Editing a nanobody against NrdH-redoxin

The target is NrdH-redoxin from Bacillales: MKPSVKIYTISTCSDCHQAKRYFKEHQIDFIEYNCEDNPEYAEEVLRLTGMQTVPTIVIDDQVFVGFADNFKEITALLG

The starting nanobody, numbered sequentially rather than by an antibody scheme: QVQLQESGGGLVQPGGSLRLSCAASGLTSSTYTIGWFRQAPGKEREFVAMISWRTGKTDYADSVKGRFTISRDNGKNTVYLQMDSLKPEDTAVYYCAAVKFLHPNGYSDEYWDSWGQGTQVTVSS

Nothing here was tested at the bench, and all structures and effects on binding are a model's predictions.

1. What does glutamine in place of Lys100 do in the binder's CDR3 loop? Prediction: the edit is expected to hurt, so the starting design stays. Both residues hydrogen bond to target Gln52 through their backbone, and binder Pro104 gains a contact with target Gly66. The edit removes a positive charge, but these contacts don't explain the decline.

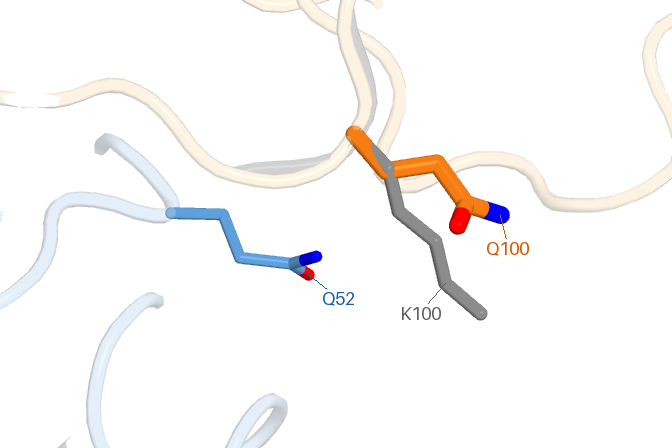
Glutamine in place of Lys100 near target Gln52, with the old side chain gray, the new one orange and the target blue. Only one of the repeated predictions is pictured each time, with dashes for its possible hydrogen bonds; only those that persist from model to model count as bonds in the text.

2. How does serine in place of Tyr32, in CDR1, fare? Prediction: it underperforms the starting design in silico and is set aside. Neither residue holds a steady contact with the target, so the cost may be indirect. Binder Thr31 loses its hydrogen bond to target Gln52, and binder Ser52 takes over from Met50 in packing against target Met51.

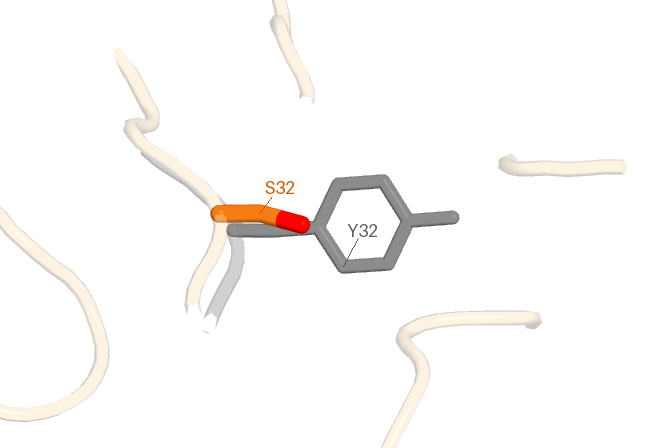
Serine in place of Tyr32, with no target residue near enough to draw.

3. What about asparagine in place of Pro104 and histidine in place of Asn105, both in CDR3? Prediction: the modelled interface improves, making this the best design so far. Pro104 rested against target Asp15 and Pro55. Asn104 hydrogen bonds to Asp15 and pairs backbone to backbone with target Val54, plausibly helped by the backbone NH that proline lacks. His105 reaches target Val65, where Asn105 had no lasting contact, and binder Leu102 now meets target Met51. The edits arrive together, so neither can claim the gain alone.

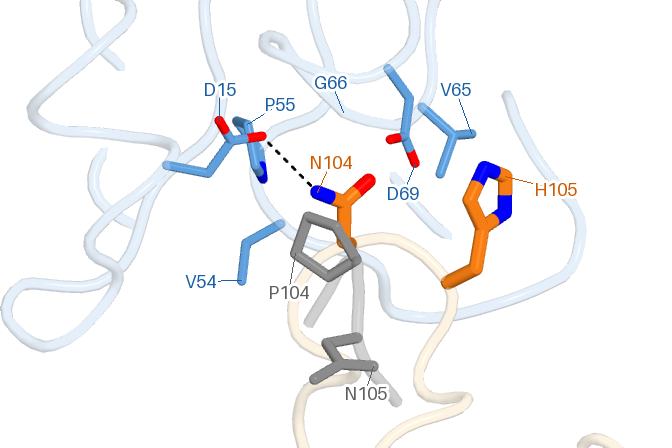
Asparagine at 104 and histidine at 105, with target Asp15, Val54, Pro55, Val65, Gly66 and Asp69.

4. What happens with proline in place of the binder's new His105? Prediction: the candidate underperforms the best design so far in silico, and histidine stays. The contact with target Val65 disappears and proline finds no replacement, although binder His103 picks up target Ile10. Proline's short, backbone-constraining ring probably cannot reach the surface that histidine covers.

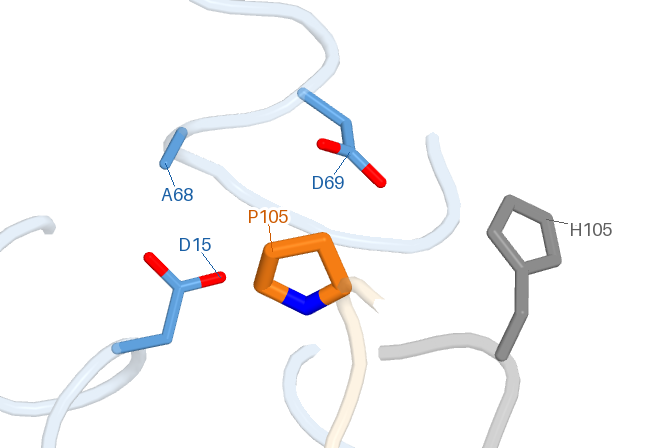
Proline in place of His105 with target Asp15, Ala68 and Asp69, the old binder laid onto the new pose.

5. With Asn104 and His105 present, what does glutamine in place of Lys100 do? Prediction: the modelled interface is about as good as before, and lysine is retained. The backbone hydrogen bond to target Gln52 again survives. An edit that was unfavorable in the starting loop is roughly neutral in this one.

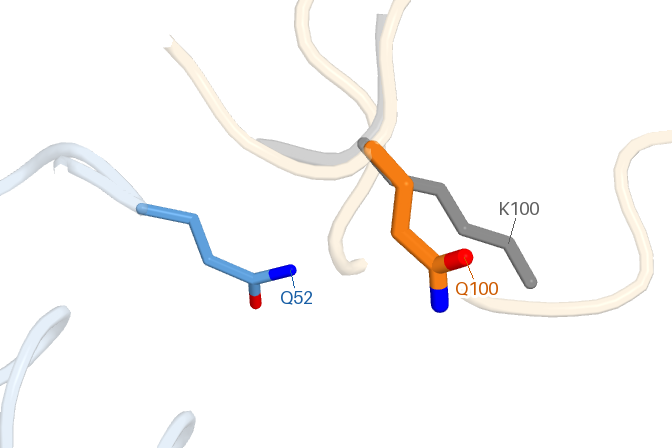
Glutamine in place of Lys100, beside target Gln52.

6. And serine in place of Tyr32, on this same background? Prediction: this time it is expected to help, and the candidate becomes the best design so far. Ser32 lies against target Gln52, which the tyrosine never steadily did, while binder Thr31 gives up its packing there. Binder Asn104 also gains a backbone hydrogen bond to target Thr53. Since the same edit set back the starting design, the small side chain seems useful only in company with the altered CDR3.

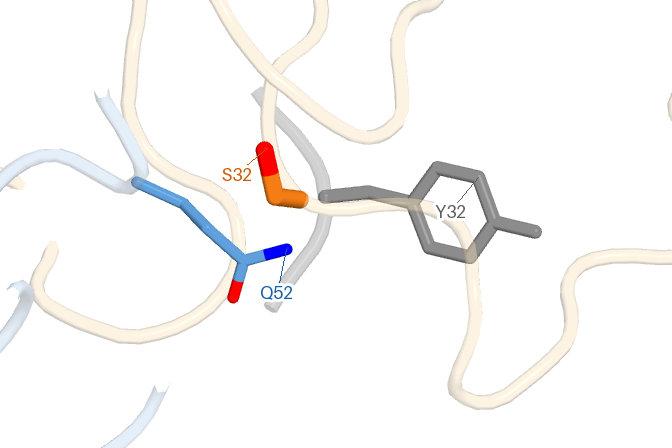
Serine in place of Tyr32, beside target Gln52.

7. How does the binder respond to aspartate in place of Ser32 and serine in place of Asn104? Prediction: the modelled interface deteriorates sharply, and neither edit is kept. Asp32 loses touch with target Gln52. Ser104 hydrogen bonds to target Asp15 and still pairs with Val54, but the backbone bond to Thr53 goes. Binder Leu102 comes away from target Met51 and Thr53, and binder His105 from target Val65, with only His103 gaining a contact, at target Ile10. CDR3 appears to sit less snugly, though either edit could be responsible.

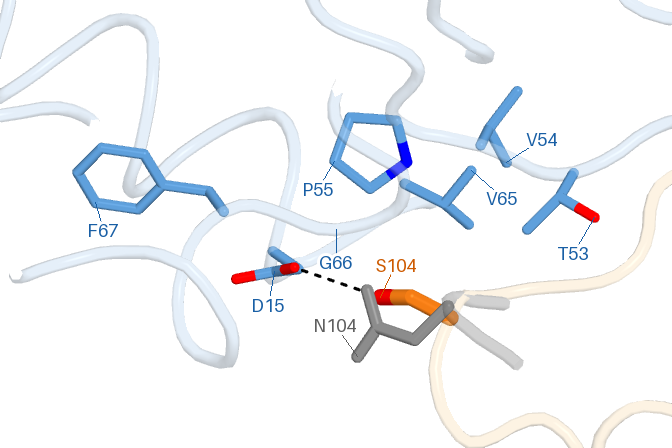
Serine in place of Asn104, with target Asp15, Thr53, Val54, Pro55, Val65, Gly66 and Phe67.

8. What comes of isoleucine in place of Thr28 in CDR1, with arginine in place of Lys100 and asparagine in place of Tyr111 in CDR3? Prediction: the candidate outperforms the best design so far in silico, and all three edits carry forward. Position 28 has no stable target contact either way. Arg100 keeps both the positive charge and the backbone bond to target Gln52, and Asn111 drops the tyrosine's faint brush with target Ser14. The contacts neither explain the gain nor single out an edit.

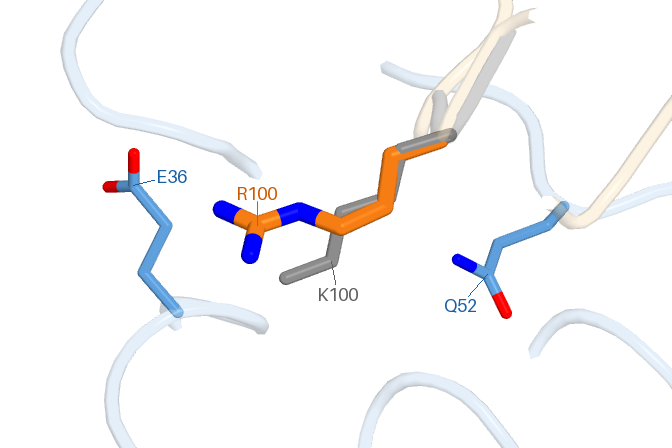
Arginine in place of Lys100, with target Glu36 and Gln52.

9. What about leucine in place of Lys57 in CDR2, plus serine in place of Arg100 and isoleucine in place of Leu102? Prediction: the set is expected to hurt and is dropped. Leu57 still covers target Gly50 and Met51 but lacks the amine to hydrogen bond with the backbone of target Thr49. Ser100 keeps the bond to target Gln52. Ile102 preserves leucine's packing and backbone pairing and adds a backbone bond to target Thr53, while binder His105 reaches target Asp69. The lost Thr49 bond is a plausible cost, but it is not tested alone.

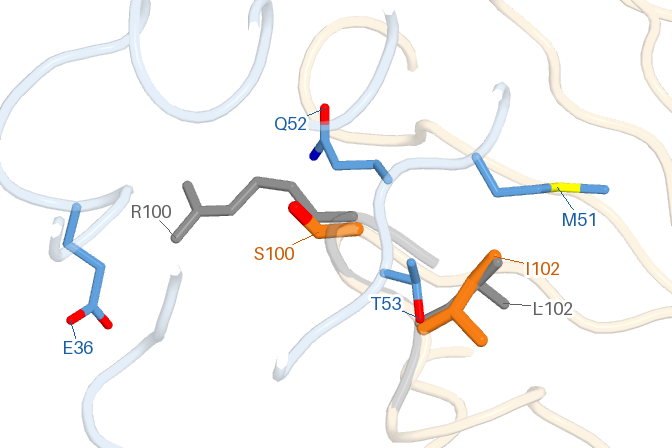
Isoleucine at 102 and serine at 100, with target Glu36, Met51, Gln52 and Thr53.

10. How do isoleucine in place of Ser32, tyrosine in place of Arg54 and phenylalanine in place of Leu102 fare? Prediction: the candidate underperforms by a wide margin in silico and is discarded. The model cannot place the binder reliably, so only the old contacts can be read. Ser32 touched target Gln52, Arg54 in CDR2 formed a salt bridge with target Glu43 and leaned on Leu46, and Leu102 lay on target Met51 and Thr53. Tyrosine cannot supply that salt bridge, and the extra bulk at 32 and 102 may crowd the fit.

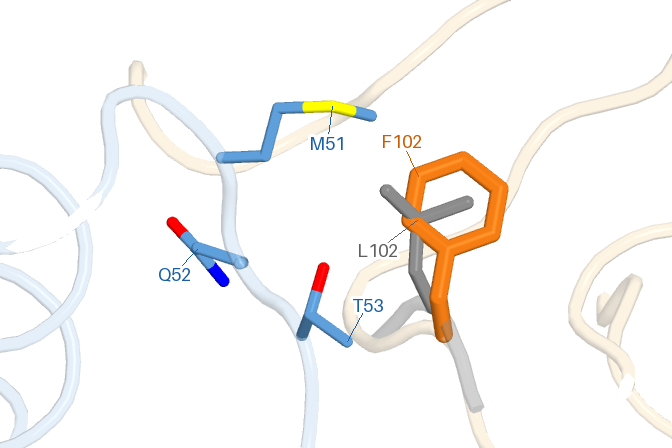
Phenylalanine in place of Leu102, with target Met51, Gln52 and Thr53.

11. What follows from tyrosine in place of Ser32 together with serine in place of Asn104? Prediction: the pair is expected to hurt a great deal, so both are left behind. Tyr32 does not hold target Gln52, though binder Thr31 regains its contacts with target Gln52 and Leu46. Ser104 bonds to target Asp15 and Val54 but loses Thr53, and binder His105 leaves target Val65. Candidate 7 shares those CDR3 losses, which casts suspicion on Ser104, but both candidates also give up Ser32.

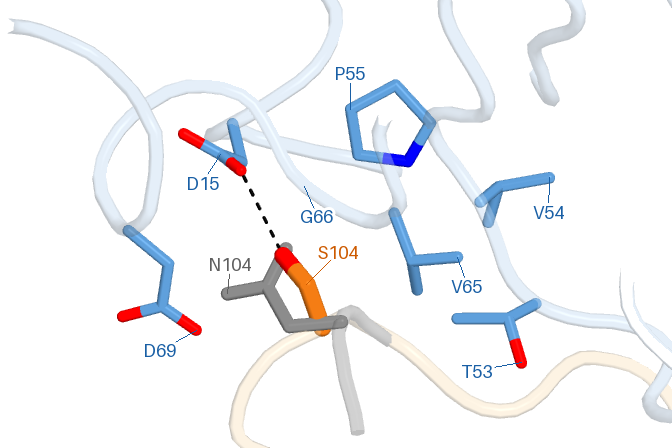
Serine in place of Asn104, among target Asp15, Thr53, Val54, Pro55, Val65, Gly66 and Asp69.

12. What is the effect of tyrosine in place of His105 on its own? Prediction: the modelled interface deteriorates markedly, and histidine remains. Both rings pack against target Val65, so the contacts don't account for the drop. Taken with the proline result, it suggests that histidine's size or polarity matters here, beyond simply reaching Val65.

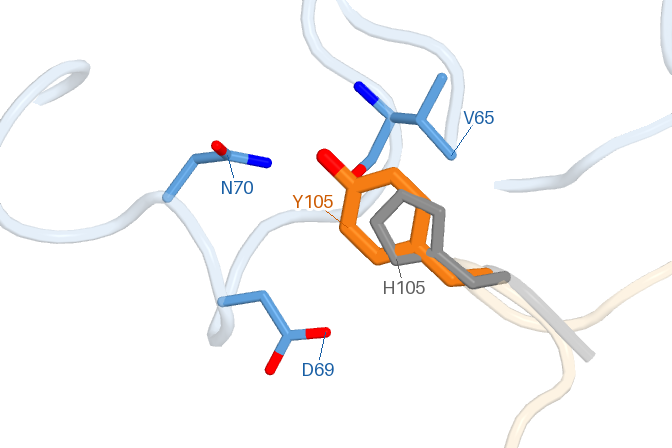
Tyrosine in place of His105, with target Val65, Asp69 and Asn70.

13. What about isoleucine in place of the binder's Met50, valine in place of Phe101 and serine in place of Leu102? Prediction: the candidate underperforms heavily in silico, with no trustworthy binding arrangement, and is not kept. Met50, in CDR2, packed against target Met51, as did Leu102. Phe101 filled a largely nonpolar patch formed by target Ile10, Cys35, Ala42, Gln52 and Val54. Shrinking both CDR3 side chains probably strips away too much hydrophobic surface, though each edit's share is unknown.

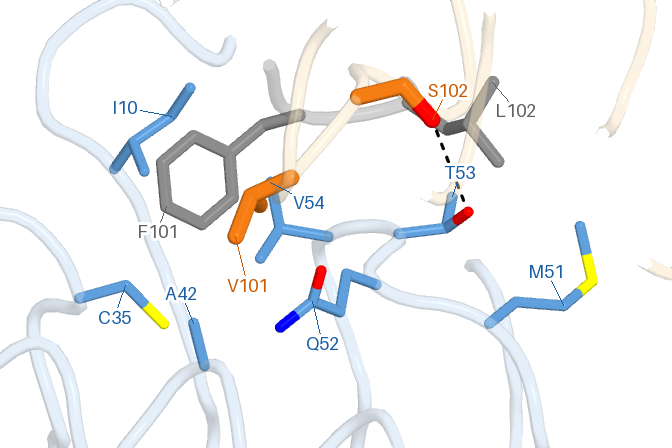
Valine at 101 and serine at 102, with target Ile10, Cys35, Ala42, Met51, Gln52, Thr53 and Val54.

14. How do lysine in place of Arg54, lysine in place of Arg100 and glutamate in place of Asn104 work together? Prediction: they are expected to hurt, leaving the best design so far unchanged. Lys54 stays on target Leu46 but trades the Glu43 salt bridge for a hydrogen bond to target Gln52. Lys100 keeps its backbone bond. Glu104 still pairs with target Val54, but loses the Thr53 bond and brings a negative charge close to target Asp15 and Asp69. Repulsion and the missing salt bridge are both likely costs.

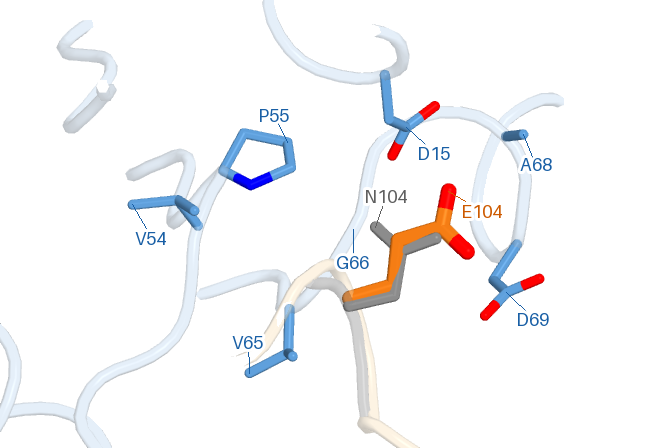
Glutamate in place of Asn104, with target Asp15, Val54, Pro55, Val65, Gly66, Ala68 and Asp69.

15. What happens with proline in place of Ser52 in CDR2 and valine in place of Arg100? Prediction: the modelled interface deteriorates severely, and the edits are dropped. Ser52 only grazed target Leu46, Gly50 and Met51, and proline grazes the latter two. Val100 keeps the backbone bond to target Gln52. The losses lie elsewhere: binder Met50 leaves target Met51, binder Arg54 leaves target Leu46, and binder Ser32 yields target Gln52 to Thr31. Proline may reshape CDR2, although valine's part cannot be separated out.

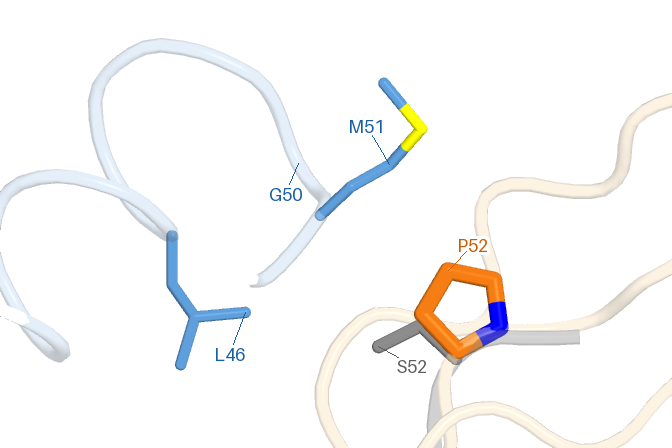
Proline in place of Ser52, with target Leu46, Gly50 and Met51.

16. What do phenylalanine in place of Arg100 and tyrosine in place of Phe101 do? Prediction: they are expected to hurt badly and are not adopted. The model finds no dependable placement for the binder. Previously, Arg100's backbone bonded to target Gln52 and Phe101 occupied the patch around target Ile10, Cys35 and Val54. Tyrosine's hydroxyl may be unwelcome in that greasy spot, or a ring at 100 may disturb the loop.

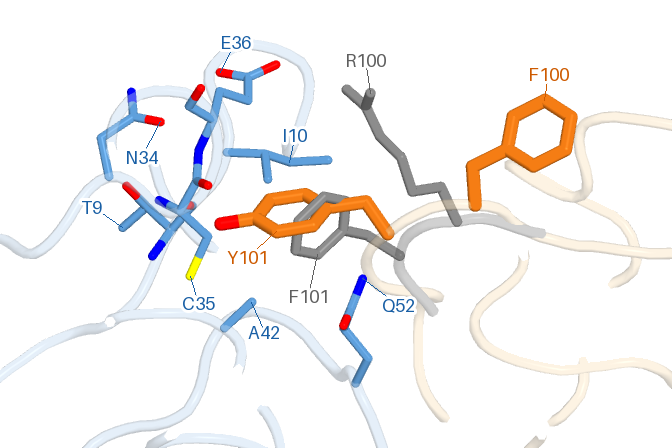
Phenylalanine at 100 and tyrosine at 101, laid onto the earlier design's pose, with target Thr9, Ile10, Asn34, Cys35, Glu36, Ala42 and Gln52.

The best design overall is candidate 8, which carries Ile28, Ser32, Arg100, Asn104, His105 and Asn111. It far outperforms the starting nanobody in silico, and its interface is modelled with confidence.

Its sequence: QVQLQESGGGLVQPGGSLRLSCAASGLISSTSTIGWFRQAPGKEREFVAMISWRTGKTDYADSVKGRFTISRDNGKNTVYLQMDSLKPEDTAVYYCAAVRFLHNHGYSDENWDSWGQGTQVTVSS

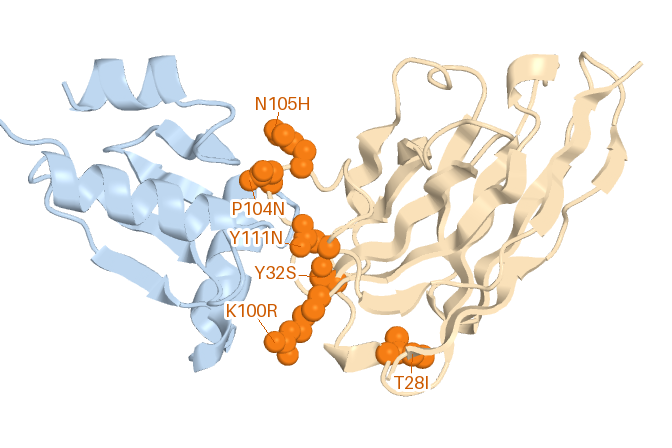
The final complex, with the target pale blue, the binder pale orange and side chains that differ from the start as orange spheres.

What does NrdH-redoxin want from a binder? The predictions favor a CDR3 whose backbone hydrogen bonds along target Gln52, Thr53 and Val54, using binder positions 100, 102 and 104. Between these, they favor phenylalanine at 101 in the nonpolar patch, with leucine at 102 over target Met51 and Thr53. Binder His103 covers target Ile10 and Cys13. Position 104 does best with neutral, polar asparagine beside target Asp15, and 105 with histidine on target Val65. Position 100 keeps its backbone bond with several side chains, and the best design uses arginine.

Outside CDR3, the predictions favor binder Arg54 opposite target Glu43, Thr55 and Lys57 hydrogen bonding to the backbone of target Gly50 and Thr49, and Met50 against target Met51. A small serine at binder position 32 suits target Gln52, but only once Asn104 and His105 are present.

The clearest things to avoid are proline and tyrosine at 105, each unfavorable as a lone edit. Evidence from combined edits also argues, less firmly, against serine or a negative charge at 104, proline at 52, giving up the Glu43 salt bridge, and shrinking or enlarging the side chains at 101 and 102.